An antibody Fv against the bacillithiol system protein YtxJ

The binder covered a mostly helical surface of YtxJ, a redox-active protein from Flavobacteriales, where exposed hydrophobic side chains lay among charged ones. No experiment stands behind this account: the structures and every judgment about binding were computed.

Target sequence: MGWFNKSSFNWTNIVSFNNLEDFMKLSYDHKLLLFKHSTRCSISSMAKNRIEVVNQSKIENCFLLDLISYREISDKIESIFQVKHESPQVLIIKDGKCIQHLSHMEINWSNIN

Starting design: VH: EVQLVQSGAEVKKPGASVKVSCKASGYTSALDFVYWVRQAPGQGLEWIGEIYLALLHTNFNEKFKSRATLTVDTSTSTAYLELSSLRSEDTAVYYCARHAGDDYWGQGTLVTVSS VL: DIQMTQSPSSLSASVGDRVTITCKASQNINFFLAWFQQKPGKAPKGLIRSTSLSYSGVPSRFSGSGSGTDFTLTISSLQPEDFATYYCQQTLSLPHTFGQGTKVEIK

In silico complex, binder last:
């Protein structure tokens, strides 16, 4: 059963404004997923687990922001994309714009277009 | 179509400053980046730094951080690189570039530093 | 700083040849690698971004590949307008360093 799983799900962490800026540049090349994660919240951990399902992934380039550690970056994300902050939250970014956002229990690959 | 037009060539003495302009014509997004690259005669490309227009946030190559300033005048769609305390090794062609999904480069500005 | 080392530093080739230029990063840069073309007296022109994605208007004979630390630019059938200097650039971390360049000359 599990011996057909040859790769693991990988996150790219955003831990600096430089990382956010590189993320923005990459969004012109690819559709990106940004997961805003609260490490102290079980709802957030469950949502993160639902995304980490390798065989259901619709977006190859997935980024993780730790909301506890990087609140300043989270605040700027809200202002840049004009999407009200929620925790947990997924933003789908293309061409420097947020084209879809999901929060809490709605975070699932089936809801991502 | 976006075009980047840079200011003309400059001749400076050591210790002086130079300010190179880079004006965008055509439509540009407030969410794009302006970055600067230089090329000394017969040499390769050297990344100087960049400014992210959405945050007015700058990043520099450490080599230039103490002497370089990047600014933008949004009313004229013009970016500026100012480099102070010039030395002869700062003699180069200075390029501005913008990345907003496409690759746009200015024509270059020769800065010559000589006594 | 992440060092970017190109190979070869120069090469001579004929029109129609397949040309391969390599770029090695001193650290893992994932896929954050771009390629540029520059002709004498001209500004650089972007060819490839994110390792393998072409800029608009770039001929299909230009392709990029690689990952991690080892990257390749391939020109499948060299044309007269392709005689130029080629640079790689990493965009993962500051400073966004360039390779030293590879000059492609007519044989």
């Amino acid at each position: 059963m599990g011996w057909f799983n040859k790769s693991s799900f990988n996150w790219t962490n955003i831990v600096s404004f430089n990382n956010l800026e590189d993320f923005m540049k990459l969004s012109y090349d690819h559709k990106l997923l940004l997961f805003k994660h609260s490490t102290r919240c079980s709802i957030s951990s469950m949502a993160k687990n639902r995304i980490e399902v390798v065989n259901q992934s619709k977006i190859e380039n997935c980024f993780l922001l730790d909301l506890i550690s990087y609140r300043e970056i989270s605040d700027k994300i809200e202002s840049i994309f004009q999407v009200k902050h929620e925790s947990p939250q997924v933003l789908i970014i293309k061409d420097g714009k947020c084209i879809q956002h999901l929060s809490h229990m709605e975070i699932n690959w089936s809801n991502i277009n | 179509e976006v075009q980047l037009v840079q200011s003309g060539a400059e001749v400076k003495k050591p210790g002086a400053s130079v300010k190179v302009s880079c004006k965008a014509s055509g439509y540009t997004s407030a969410l794009d980046f302006v970055y600067w690259v230089r090329q000394a005669p017969g040499q390769g490309l050297e990344w100087i730094g960049e400014i992210y227009l959405a945050l007015l946030h700058t990043n520099f190559n450490e080599k230039f951080k103490s002497r370089a300033t990047l600014t933008v005048d949004t009313s004229t769609s013009t970016a500026y690189l100012e480099l102070s305390s010039l030395r002869s090794e700062d003699t180069a062609v200075y390029y501005c570039a913008r990345h907003a999904g496409d690759d746009y480069w200015g024509q270059g500005t020769l800065v010559t530093v000589s006594s | 700083d992440i060092q970017m080392t190109q190979s070869p530093s120069s090469l001579s080739a004929s029109v129609g040849d397949r040309v391969t230029i390599t770029c090695k990063a001193s650290q893992n840069i994932n896929f954050f690698l771009a390629w540029f073309q520059q002709k004498p007296g001209k500004a650089p022109k972007g060819l490839i971004r994110s390792t393998s994605l072409s800029y608009s208007g770039v001929p299909s004979r230009f392709s990029g590949s690689g990952s991690g630390t080892d990257f390749t630019l391939t020109i499948s059938s060299l044309q007269p307008e392709d005689f130029a200097t080629y640079y790689c650039q990493q965009t993962l971390s500051l400073p966004h360093t360039f390779g030293q360049g590879t000059k492609v000359e007519i044989k």

Binder residues are marked HC (heavy chain) or LC (light chain) and numbered sequentially along each chain, not by an antibody scheme. Unmarked numbered residues belong to the target. At the start, the HC loops covered Phe17, Asn18, Glu21, Met24 and Lys25, while the LC met Leu26 and Asp29. Each step was compared with the reference, the best design up to that point.

Step 1 changed HC Ala100 to Thr, in CDR-H3, and the variant ranked higher. Alanine had only grazed Tyr28, whereas threonine rested against it. The larger, branched side chain probably filled a little space beside the aromatic ring. This variant became the reference.

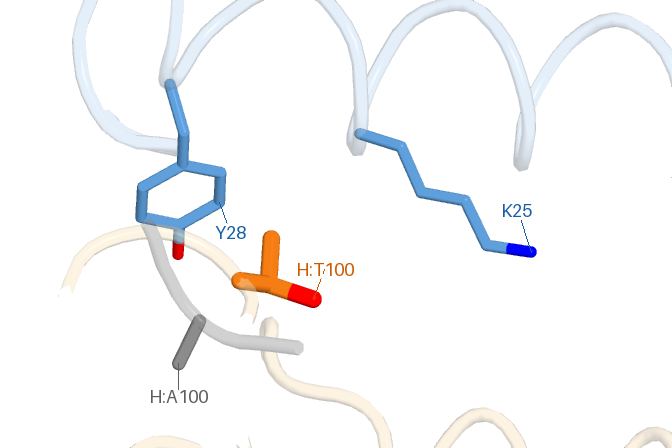
HC Ala100 to Thr near Lys25 and Tyr28, with the old side chain gray, the new one orange and target residues blue. The close-ups each come from a single predicted structure, whose polar contacts are dashed; the discussion ignores those that don't recur across predictions.

Step 2 combined HC Phe33 to Lys, HC Gly101 to Gln and LC Leu53 to His, and came out far behind in the prediction. HC Phe33, in CDR-H1, had lain across Glu21, Met24 and Lys25. HC Gly101 had just reached Tyr28, and LC Leu53, in CDR-L2, had leaned on Asp29. The variant could not be placed reliably, so its contacts were unknown. Trading a broad ring for a positive charge near Lys25 may have hurt, but no substitution was isolated.

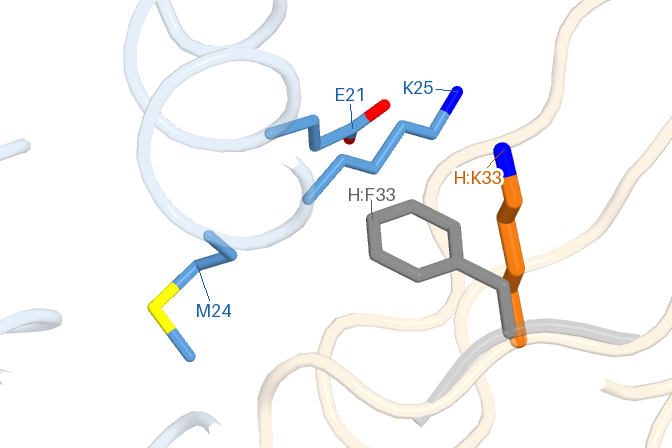
HC Phe33 to Lys, overlaid on the reference pose, with Glu21, Met24 and Lys25.

In step 3, LC Phe31 to Tyr scored far below the reference. This CDR-L1 ring had pressed against Leu26, and adding a single hydroxyl left no dependable model of the complex. A polar tip may have been unwelcome at this hydrophobic contact.

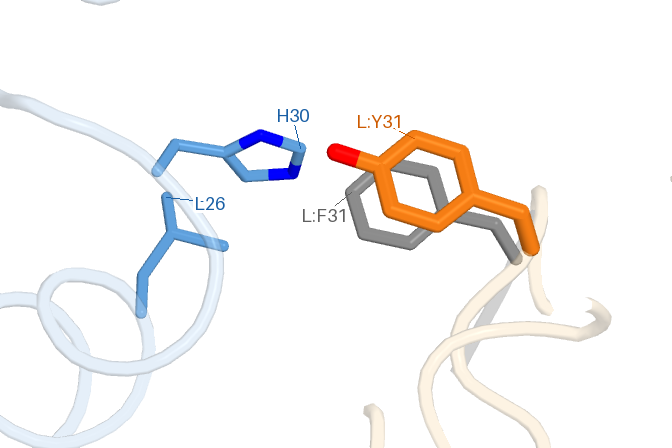
LC Phe31 to Tyr, overlaid on the reference pose, with Leu26 and His30.

HC Leu31 to Lys, step 4, ranked much lower. The CDR-H1 leucine had touched Ile80 and made a backbone hydrogen bond to Tyr28. Lysine's placement was uncertain. Since it retains the same backbone groups, the likelier problem was a charged side chain beside the nonpolar Ile80.

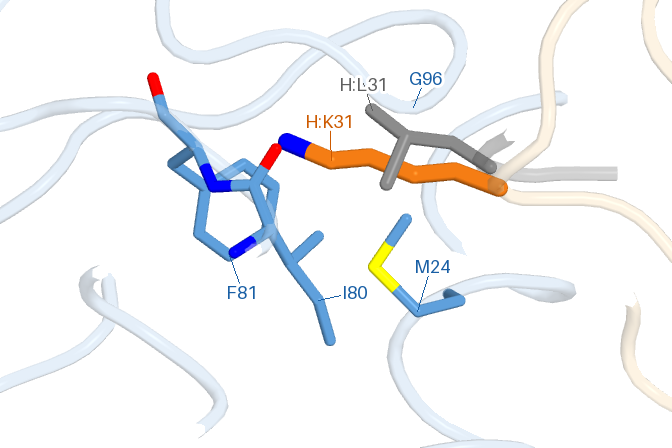
HC Leu31 to Lys, overlaid on the reference pose, with Met24, Ile80, Phe81 and Gly96.

Step 5 brought together HC Glu50 to Gln, HC Ala54 to Trp and LC Arg49 to Asn, and fell far behind. In CDR-H2, HC Glu50 had formed a salt bridge with Lys25, despite sitting near the like-charged Glu21, and HC Ala54 had contacted Ile80. The framework residue LC Arg49 had paired with Asp29 and hydrogen bonded to the Tyr28 backbone. No trustworthy arrangement emerged. Removing both charges or crowding Ile80 could have been responsible.

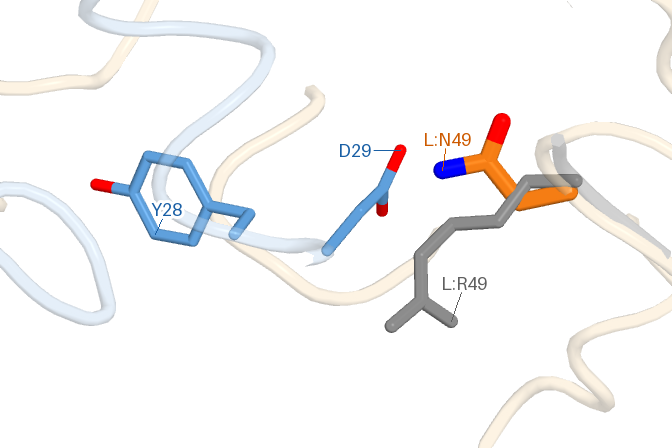
LC Arg49 to Asn, overlaid on the reference pose, with Tyr28 and Asp29.

Step 6, HC Gly101 to Pro, scored about level with the reference. Proline lay against Tyr28, which glycine had scarcely reached. Its ring can add nonpolar contact and stiffen a loop, yet the extra contact brought no clear gain, and the substitution was not kept.

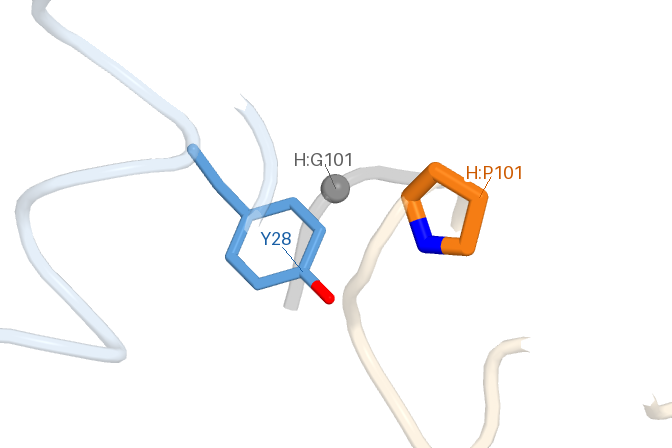
HC Gly101 to Pro beside Tyr28.

With HC Leu55 to Ser, step 7 ranked far lower. The CDR-H2 leucine had nestled against Phe17 and Lys76, and the variant had no well-defined position on the target. Serine was probably too short and polar to cover that ring and the lysine's hydrocarbon stem.

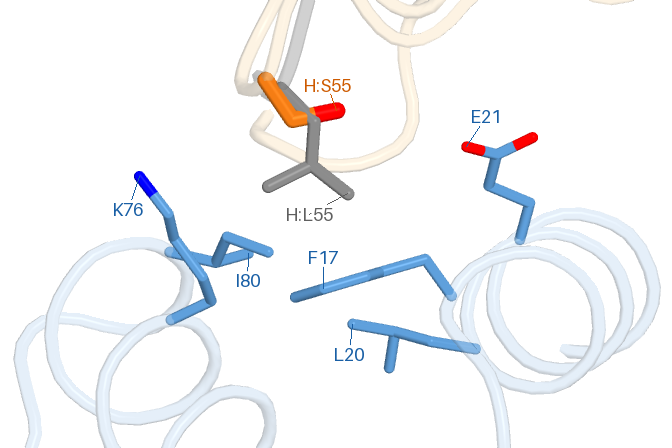
HC Leu55 to Ser, overlaid on the reference pose, with Phe17, Leu20, Glu21, Lys76 and Ile80.

Step 8 made HC Leu31 to Val, HC Tyr35 to Thr and HC Asn59 to Asp, and scored far below the reference. HC Leu31 had reached Ile80, HC Tyr35 had brushed Lys25, and HC Asn59 had hydrogen bonded to Glu21. The new contacts could not be established. Aspartate might have repelled Glu21, and valine might have fallen short of Ile80, but these effects were not separated.

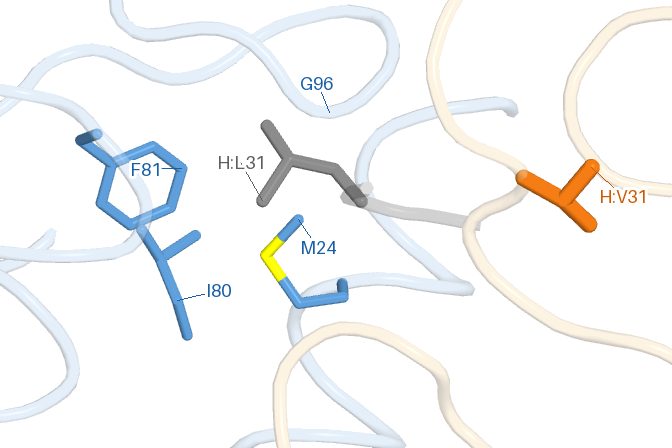
HC Leu31 to Val, overlaid on the reference pose, with Met24, Ile80, Phe81 and Gly96.

Step 9 exchanged aromatics, with HC Phe33 to Trp, HC Tyr52 to Phe and LC Phe31 to Tyr, and came out far behind in the prediction. Both HC rings had covered Glu21 and Met24, and the LC ring had covered Leu26. The modelled complex was unreliable. Because LC Phe31 to Tyr had been costly alone, this said little about the HC substitutions.

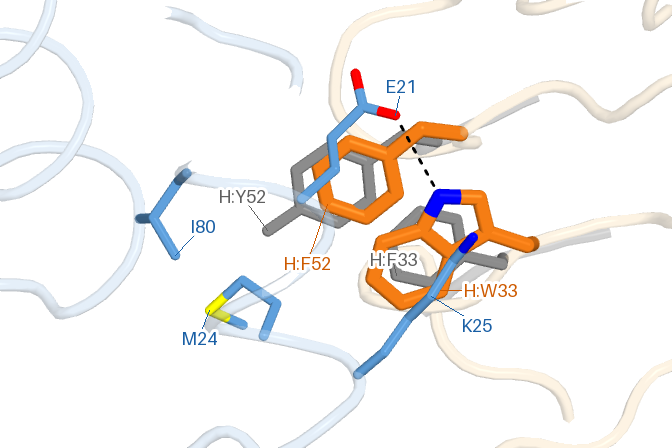
HC Phe33 to Trp and HC Tyr52 to Phe, with Glu21, Met24, Lys25 and Ile80.

In step 10, HC Phe33 to Glu, LC Ser50 to Asp and LC Leu53 to Ile together ranked much lower. Both LC residues had touched Asp29, the serine through a hydrogen bond. No credible binding mode was found. The variant gave up the ring over Met24 and introduced acids where Glu21 and Asp29 could repel them, though the share of each was unknown.

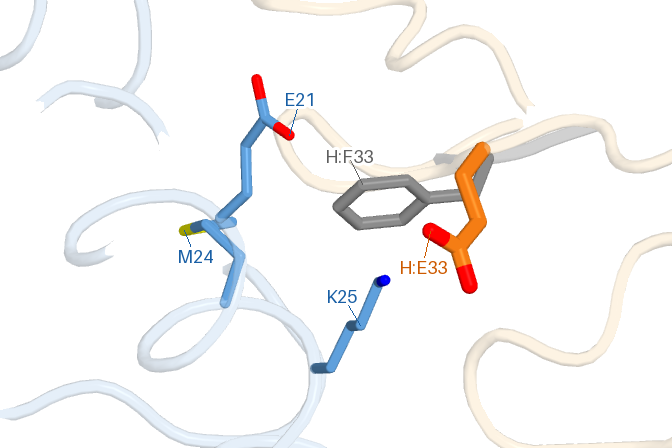
HC Phe33 to Glu, overlaid on the reference pose, with Glu21, Met24 and Lys25.

LC Arg49 to Ile, step 11, scored far below the reference and left the binder's position unresolved. Isoleucine could supply neither the salt bridge to Asp29 nor the side-chain hydrogen bond to the Tyr28 backbone. Made alone, this substitution suggested that a framework residue was an important anchor.

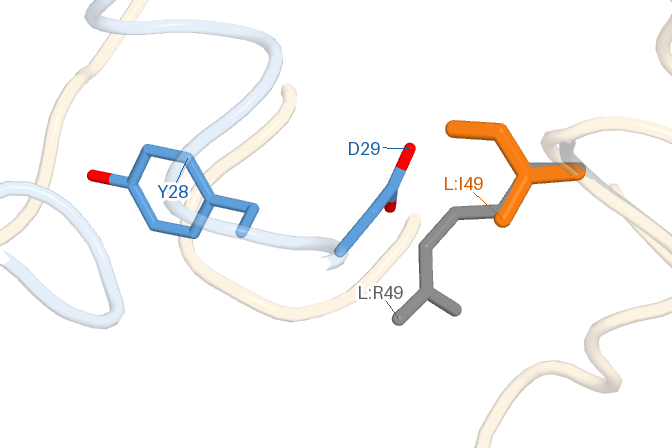
LC Arg49 to Ile, overlaid on the reference pose, with Tyr28 and Asp29.

Step 12 changed HC His57 to Tyr and fell far behind. The CDR-H2 histidine had lain against Glu21 and hydrogen bonded to it. Tyrosine's contacts remained uncertain, but its longer, rigid side chain may have been unable to aim a donor at the same carboxylate.

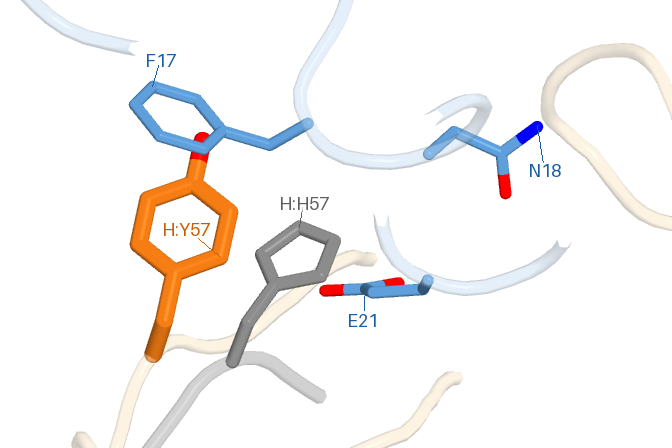
HC His57 to Tyr, with Phe17, Asn18 and Glu21.

Step 13 joined HC Tyr35 to Leu, HC Gly101 to Ala and LC Arg49 to Asn, and ranked far lower. The HC residues had made only glancing contacts with Lys25 and Tyr28, respectively, and the variant gave no dependable structure of the complex. Losing the salt bridge to Asp29 was a plausible cause, consistent with step 11.

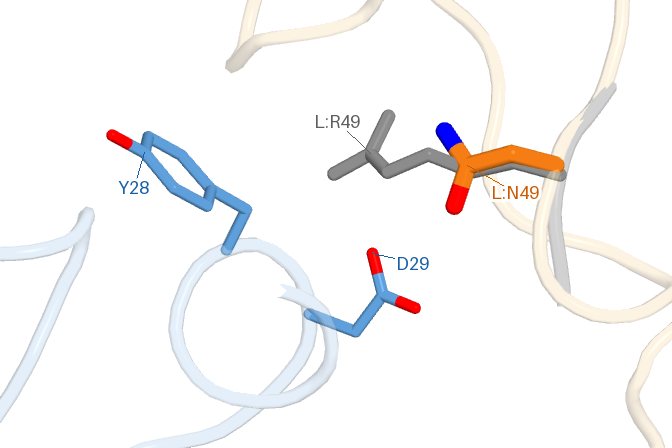
LC Arg49 to Asn, overlaid on the reference pose, with Tyr28 and Asp29.

Step 14 made HC His57 to Arg, HC Thr100 to Gly and HC Gly101 to Pro, and came out far ahead in the prediction. Where histidine had met only Glu21, arginine formed a salt bridge with it, hydrogen bonded to Asn18 and lay along Phe17. A long, flexible, positive side chain seemed well matched to this spot. HC Gly100 retained only slight contact with Tyr28, while HC Pro101 settled against Tyr28 and Asp95.

Elsewhere, HC Phe33 gained contact with Tyr28 and HC His99 with Lys25, and the hydrogen bond from LC Ser50 moved from Asp29 to His30. HC Ala54 left Ile80, and LC Arg49 lost its bond to the Tyr28 backbone. Proline alone had made little difference, but the gain could not be assigned to any one substitution. All three were carried into the new reference.

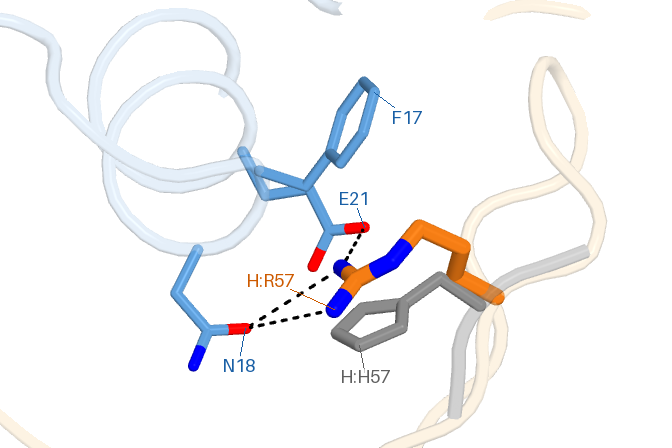
HC His57 to Arg, with Phe17, Asn18 and Glu21.

Step 15 combined HC Leu31 to Lys, HC His99 to Arg and LC Phe31 to Tyr, and scored far below that reference. The original residues had contacted Ile80, Lys25 and Leu26, respectively, and their replacements could not be placed with confidence. Both substitutions at position 31 had already been costly alone, so any effect of an arginine near the positive Lys25 was obscured.

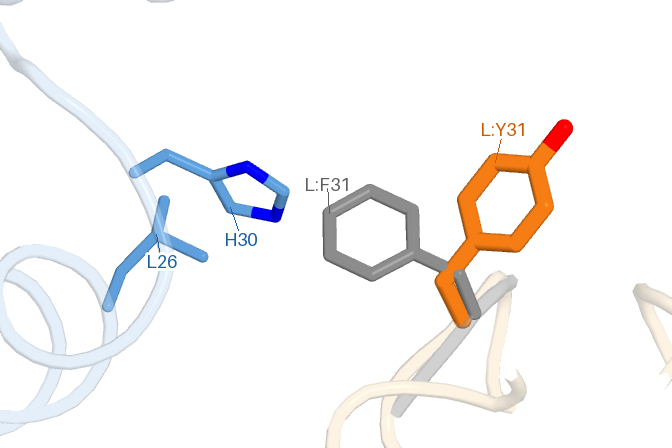
LC Phe31 to Tyr, overlaid on the reference pose, with Leu26 and His30.

The best design overall came from step 14. It ranked far higher than the start, had a confidently predicted interface, and differed by HC His57 to Arg, HC Ala100 to Gly and HC Gly101 to Pro.

Final design: VH: EVQLVQSGAEVKKPGASVKVSCKASGYTSALDFVYWVRQAPGQGLEWIGEIYLALLRTNFNEKFKSRATLTVDTSTSTAYLELSSLRSEDTAVYYCARHGPDDYWGQGTLVTVSS VL: DIQMTQSPSSLSASVGDRVTITCKASQNINFFLAWFQQKPGKAPKGLIRSTSLSYSGVPSRFSGSGSGTDFTLTISSLQPEDFATYYCQQTLSLPHTFGQGTKVEIK

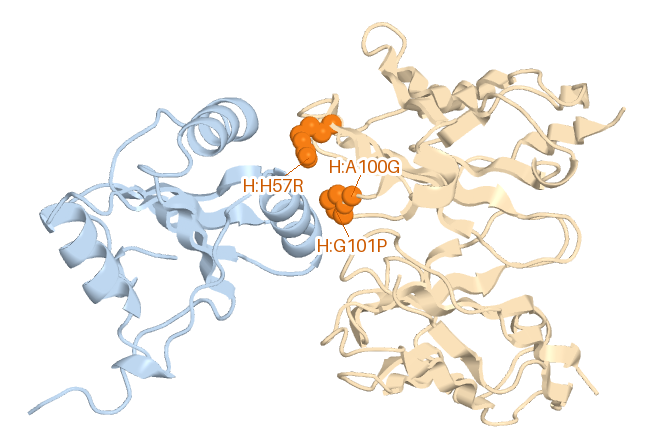
The final complex, with the target pale blue, the binder pale orange and side chains that differ from the start as orange spheres.

For this target, the predictions favored hydrophobic cover combined with matched charges. Single substitutions supported keeping HC Leu31 against Ile80, HC Leu55 against Phe17 and Lys76, LC Phe31 against Leu26, and the positive LC Arg49 beside Asp29. The best model also paired HC Arg57 and HC Asn59 with Glu21 and HC Glu50 with Lys25, laid the rings of HC Phe33 and HC Tyr52 over Met24, and set HC Pro101 against Tyr28, although their individual contributions were less certain. The predictions argued against charged or polar replacements at the hydrophobic contacts, even one added hydroxyl at LC position 31, against tyrosine at HC position 57, and against removing the charge that faced Asp29.